The target was the Arf-GAP domain of protein GTS1 from Saccharomyces cerevisiae.

Target sequence: DRELKELINSSENANKCGECGNFYPTWCSVNLGVFLCGRCASVHRKVFGSRDDDAFSNVKSLSMDRWTREDIDELVSLGGNKGNARFWNPKNVPFPFDGDDDKAIVEHYIRDKYILGKFRYDEIKPED

Starting antibody Fv, numbered sequentially along each chain: VH: QVQLQESGPGLVKPSETLSLTCTVSGFITDDDYDHWVRQAPGKGLEWLGVIFLGAGAIYNTPFTSRLTISVDTSKNQFSLKLSSVTAADTAVYYCAREGYNYLLHWGQGTLVTVSS VL: EIVLTQSPDFQSVTPKEKVTITCRASQSVDTNLHWYQQKPDQSPKLLIKHASTLASGIPSRFSGSGSGTDFTLTINSLEAEDAATYYCQQFDNDSMTFGQGTKLEIK

Every structure and every change in binding described here was predicted by computation, and none was measured.

## Trial 1: Heavy 30 and 58

With heavy Asp30→Trp + heavy Ile58→Trp, computed binding went down, and the starting design remained the reference. Heavy Trp30 still lay against target Trp27 and Met64 but lost the backbone hydrogen bond to that tryptophan. Heavy Trp58 met target Tyr24, as isoleucine had, so the larger rings found no new partners.

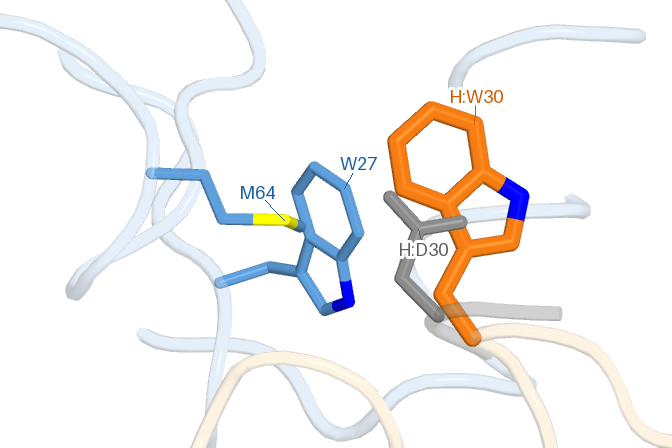
Heavy Asp30→Trp beside target Trp27 and Met64, with the old side chain gray, the new one orange and target residues blue. Only one of the repeated predictions is pictured each time, with dashes for its possible hydrogen bonds; only those that persist from model to model count as bonds in the text.

## Trial 2: Heavy 33, light 32 and 93

Heavy Tyr33→Gln + light Asn32→Ser + light Asn93→Met lowered computed binding. Heavy Tyr33 had hydrogen-bonded to target Thr26 and the backbone of target Tyr24 and Gly38, whereas glutamine bonded only to target Asn22. Both light positions were peripheral before and after, making the tyrosine the likeliest loss, although it was not tested alone.

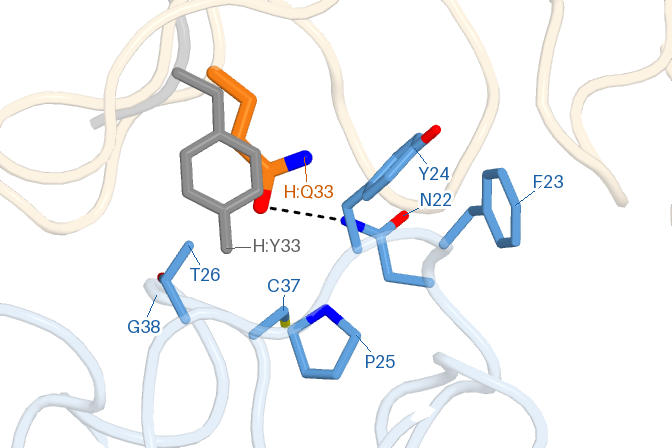
Heavy Tyr33→Gln with target Asn22, Tyr24, Thr26 and Gly38.

## Trial 3: Heavy 31 and 54, light 93

Computed binding went up with heavy Asp31→Glu + heavy Gly54→Asp + light Asn93→Leu, and all three entered the reference. Longer by a methylene, heavy Glu31 formed a salt bridge with target Lys103 instead of Arg45, and added contact with target Arg39 and a hydrogen bond to Ser42. Heavy Asp54 gained contact with target Met64, while light Leu93 only grazed target Phe23. The credit could not be divided among them.

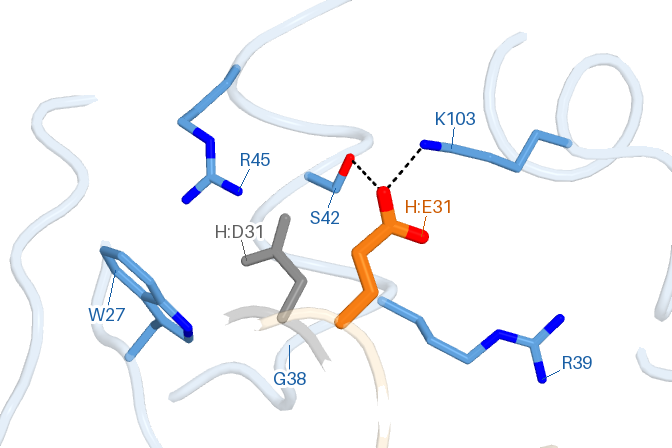
Heavy Asp31→Glu among target Arg39, Ser42, Arg45 and Lys103.

## Trial 4: Heavy 100

Heavy Tyr100→Gln sent computed binding down sharply. The tyrosine, in CDR-H3, had rested against target Cys20, Arg39, Phe95 and Phe97. Glutamine occupied the same site but exchanged target Arg39 for Asp100. A flexible polar amide was probably a poor substitute for a broad ring among these largely nonpolar neighbours.

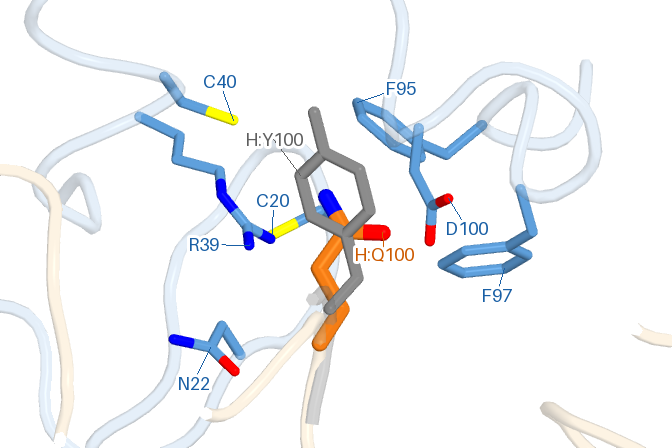
Heavy Tyr100→Gln among target Cys20, Arg39, Phe95, Phe97 and Asp100.

## Trial 5: Heavy 99, light 53

Heavy Gly99→Leu + light Thr53→Ile raised computed binding, and both were carried forward. Glycine had offered a backbone hydrogen bond to target Arg39; leucine instead lay against target Arg39 and Asp100. In CDR-L2, isoleucine reached target Phe97 and Asp98, where threonine had made no lasting contact. Either mutation, or both, may have helped by covering more surface.

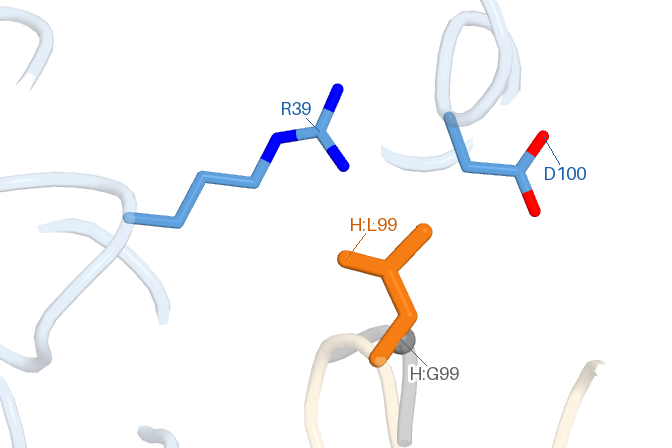
Heavy Gly99→Leu beside target Arg39 and Asp100.

## Trial 6: Light 91

After light Phe91→Arg, computed binding went up, and this variant became the reference. Both side chains met target Phe23 from CDR-L3, so the local contacts did not explain the gain. The effect may have been indirect, since heavy Tyr33 acquired contact with target Asn22 and a hydrogen bond to the backbone of target Phe23.

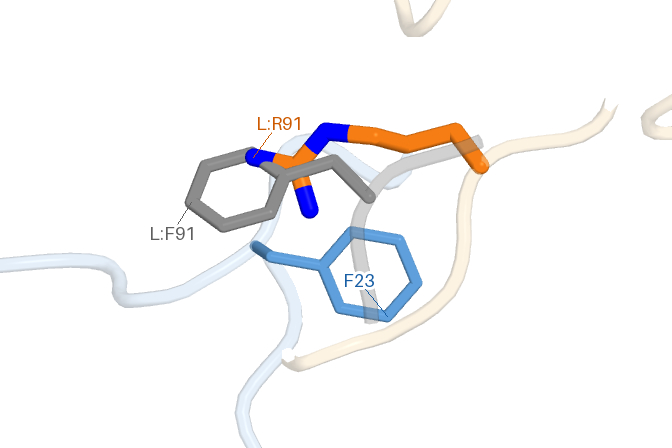
Light Phe91→Arg beside target Phe23.

## Trial 7: Light 91 and 93

Computed binding fell with light Arg91→Tyr + light Leu93→Ile. Light Tyr91 touched target Tyr24 instead of Phe23. Light Ile93 retained target Asn15 and Phe23 but replaced packing against target Tyr24 with a backbone hydrogen bond. Heavy Tyr33 also lost its bond to the target Phe23 backbone, consistent with an indirect role for the arginine.

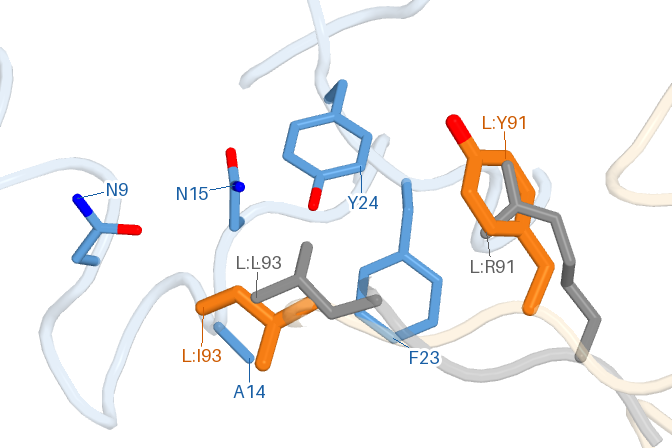
Light Arg91→Tyr + light Leu93→Ile near target Asn15, Phe23 and Tyr24.

## Trial 8: Heavy 31

The single mutation heavy Glu31→Tyr brought computed binding down. Glutamate, in CDR-H1, had lain against the target helix at Gly38 and Arg39 while pairing with target Lys103. Tyrosine made only a hydrogen bond to target Asp101, which apparently did not repay the lost charge pair and helix contact.

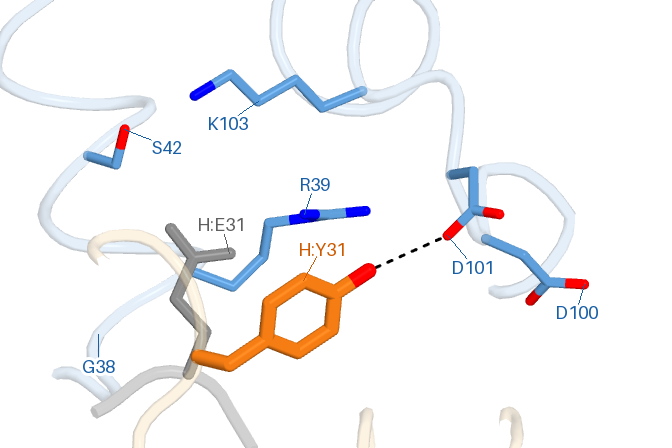
Heavy Glu31→Tyr with target Gly38, Arg39, Asp101 and Lys103.

## Trial 9: Light 50

With light His50→Lys, computed binding went down. Either residue touched target Phe97, so the contacts gave no clear cause. A flat imidazole may have suited that aromatic neighbour better than a flexible, charged chain did.

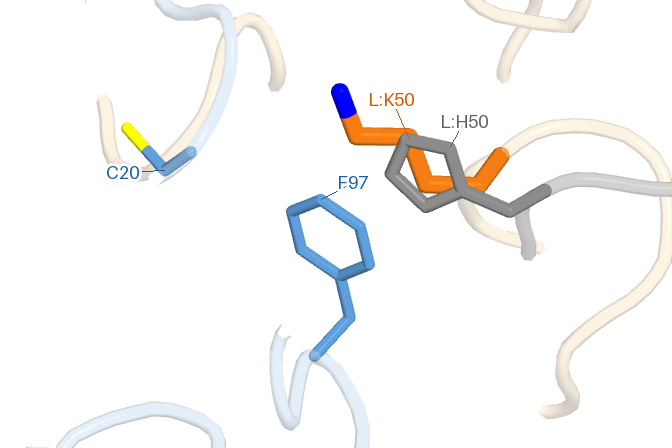
Light His50→Lys near target Cys20 and Phe97.

## Trial 10: Heavy 33, light 49

A large drop in computed binding followed heavy Tyr33→Met + light Lys49→Trp. Methionine only brushed target Asn22 and Phe23, losing the tyrosine's hydrogen bond. Light Lys49, a framework residue, had formed a salt bridge with target Asp100 and bonded to the backbone of target Phe97; tryptophan merely leaned on target Phe97 and Gly99. Both mutations removed polar links, and either could have dominated.

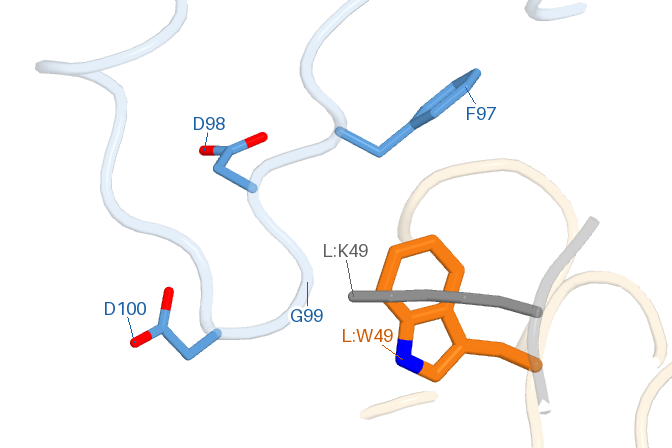
Light Lys49→Trp beside target Phe97, Gly99 and Asp100.

## Trial 11: Heavy 31, light 91

Heavy Glu31→Asp + light Arg91→Phe restored two starting residues, and computed binding went down steeply. Aspartate kept the salt bridge to target Lys103 but engaged target Ser42 rather than Arg39. Phenylalanine still met target Phe23, while heavy Tyr33 shifted from target Asn22 and Phe23 to the Tyr24 backbone. These modest rearrangements did not readily account for so large a fall.

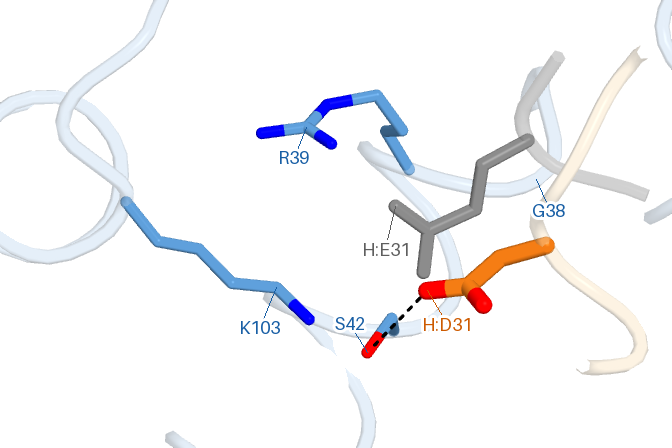
Heavy Glu31→Asp among target Gly38, Arg39, Ser42 and Lys103.

## Trial 12: Light 93

Light Leu93→Ser left computed binding essentially unchanged, and the reference kept leucine. By this stage the leucine lay against target Asn15, Phe23 and Tyr24, whereas serine scarcely reached target Phe23. Those contacts therefore seemed to contribute little.

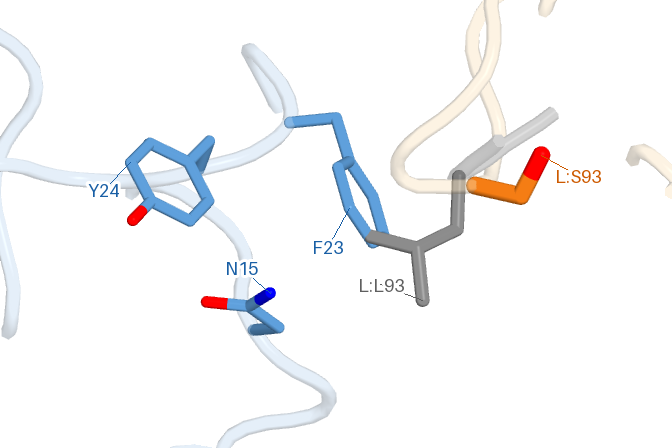
Light Leu93→Ser near target Asn15, Phe23 and Tyr24.

## Trial 13: Heavy 31 and 102

Computed binding went down with heavy Glu31→Phe + heavy Tyr102→His. Phenylalanine could not form the salt bridge to target Lys103 and only skimmed target Arg39. Heavy Tyr102 had hydrogen-bonded to target Asp100 and the target Phe97 backbone, and the shorter histidine kept neither bond. Either loss could have explained the result.

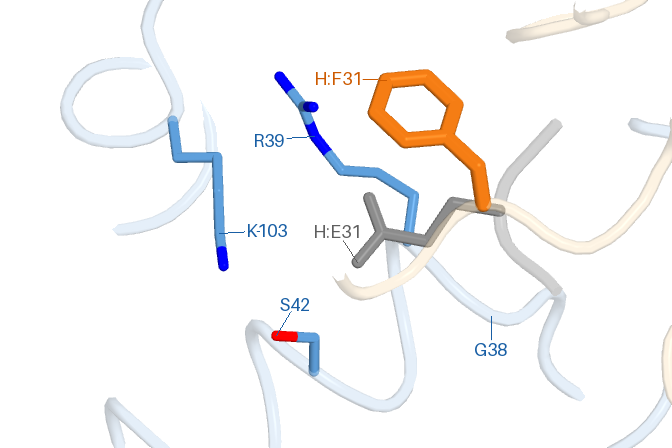
Heavy Glu31→Phe with target Gly38, Arg39, Ser42 and Lys103.

## Trial 14: Heavy 30, 101 and 104

Heavy Asp30→Asn + heavy Asn101→Asp + heavy Leu104→Tyr greatly reduced computed binding. Heavy Asn30 touched target Trp27 without the former hydrogen bond. Heavy Asp101 bonded to target Asn22 and Phe23 instead of the target Gly21 backbone, and heavy Tyr104 added a hydrogen bond to target Asp100. The contacts left the drop unexplained, though taking a new carboxylate out of water may have been costly.

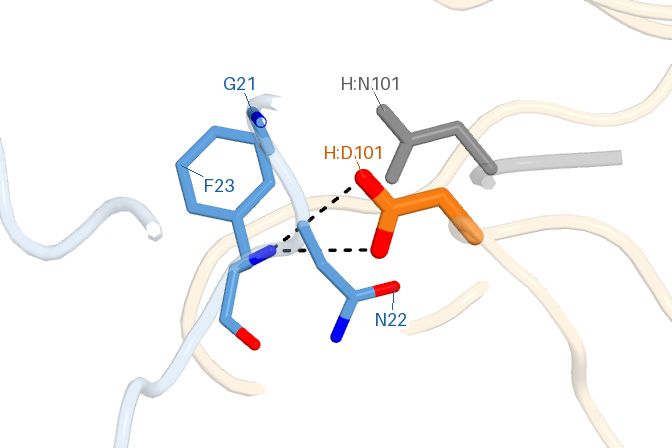
Heavy Asn101→Asp beside target Gly21, Asn22 and Phe23.

## Trial 15: Heavy 31, 52 and 100

With heavy Glu31→Tyr + heavy Phe52→Ile + heavy Tyr100→Gln, computed binding fell far below that of the reference. Heavy Tyr31 stayed against target Gly38 and Arg39 without the salt bridge, and heavy Ile52 retained target Tyr24. Heavy Gln100 hydrogen-bonded to target Cys20, Asn22 and Arg39 but no longer lay against target Phe95. The mutations at heavy 31 and 100 had each been harmful alone, so the isoleucine's effect remained unknown.

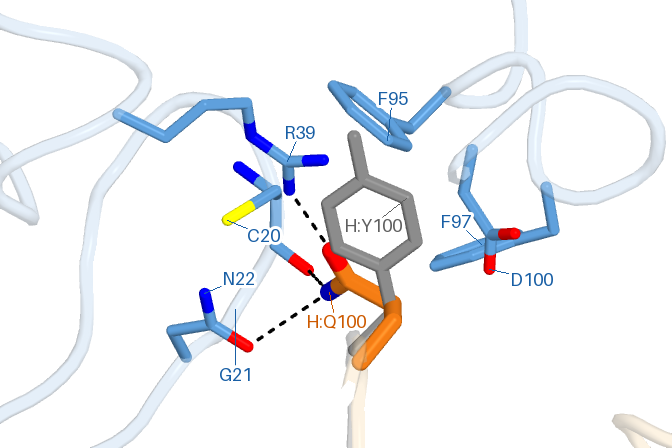
Heavy Tyr100→Gln with target Cys20, Asn22, Arg39, Phe95 and Phe97.

## The final reference and the target's preferences

The best design was that of trial 6, with computed binding far above that of the start. It carried heavy Asp31→Glu + heavy Gly54→Asp + heavy Gly99→Leu + light Thr53→Ile + light Phe91→Arg + light Asn93→Leu.

Final sequence: VH: QVQLQESGPGLVKPSETLSLTCTVSGFITDEDYDHWVRQAPGKGLEWLGVIFLDAGAIYNTPFTSRLTISVDTSKNQFSLKLSSVTAADTAVYYCARELYNYLLHWGQGTLVTVSS VL: EIVLTQSPDFQSVTPKEKVTITCRASQSVDTNLHWYQQKPDQSPKLLIKHASILASGIPSRFSGSGSGTDFTLTINSLEAEDAATYYCQQRDLDSMTFGQGTKLEIK

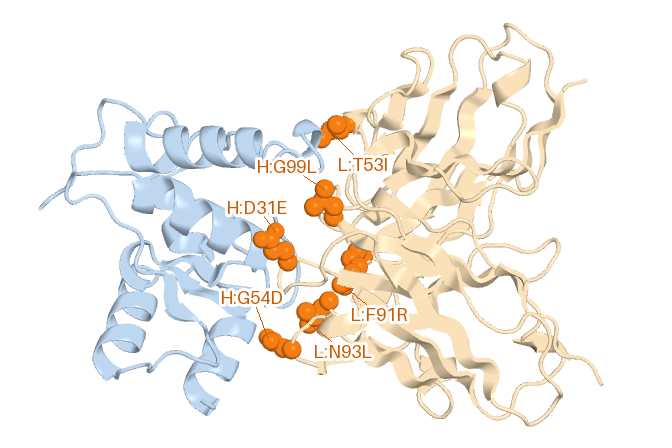
The final complex, with the target pale blue, the binder pale orange and the side chains that differ from the start as orange spheres.

The predictions favored a ring, tyrosine, at heavy 100 against target Cys20, Arg39, Phe95 and Phe97, and a long acidic side chain, glutamate, at heavy 31 between target Arg39 and Lys103. Single mutations also supported histidine over lysine at light 50 and arginine over phenylalanine at light 91, though for less evident reasons.

Combined mutations suggested, less firmly, hydrogen-bonding tyrosines at heavy 33 and 102, lysine at light 49 opposite target Asp100, and aliphatic side chains at heavy 99 and light 53 along the target segment from Phe97 to Asp101. Light 93 tolerated either leucine or serine.

The predictions argued against an amide at heavy 100, aromatic residues in place of the salt-bridging side chains at heavy 31 and light 49, and bulk that reached no new partner. Together they pointed to a binder with an aromatic centre, surrounded by matched charges and hydrogen bonds to the target's loop backbone.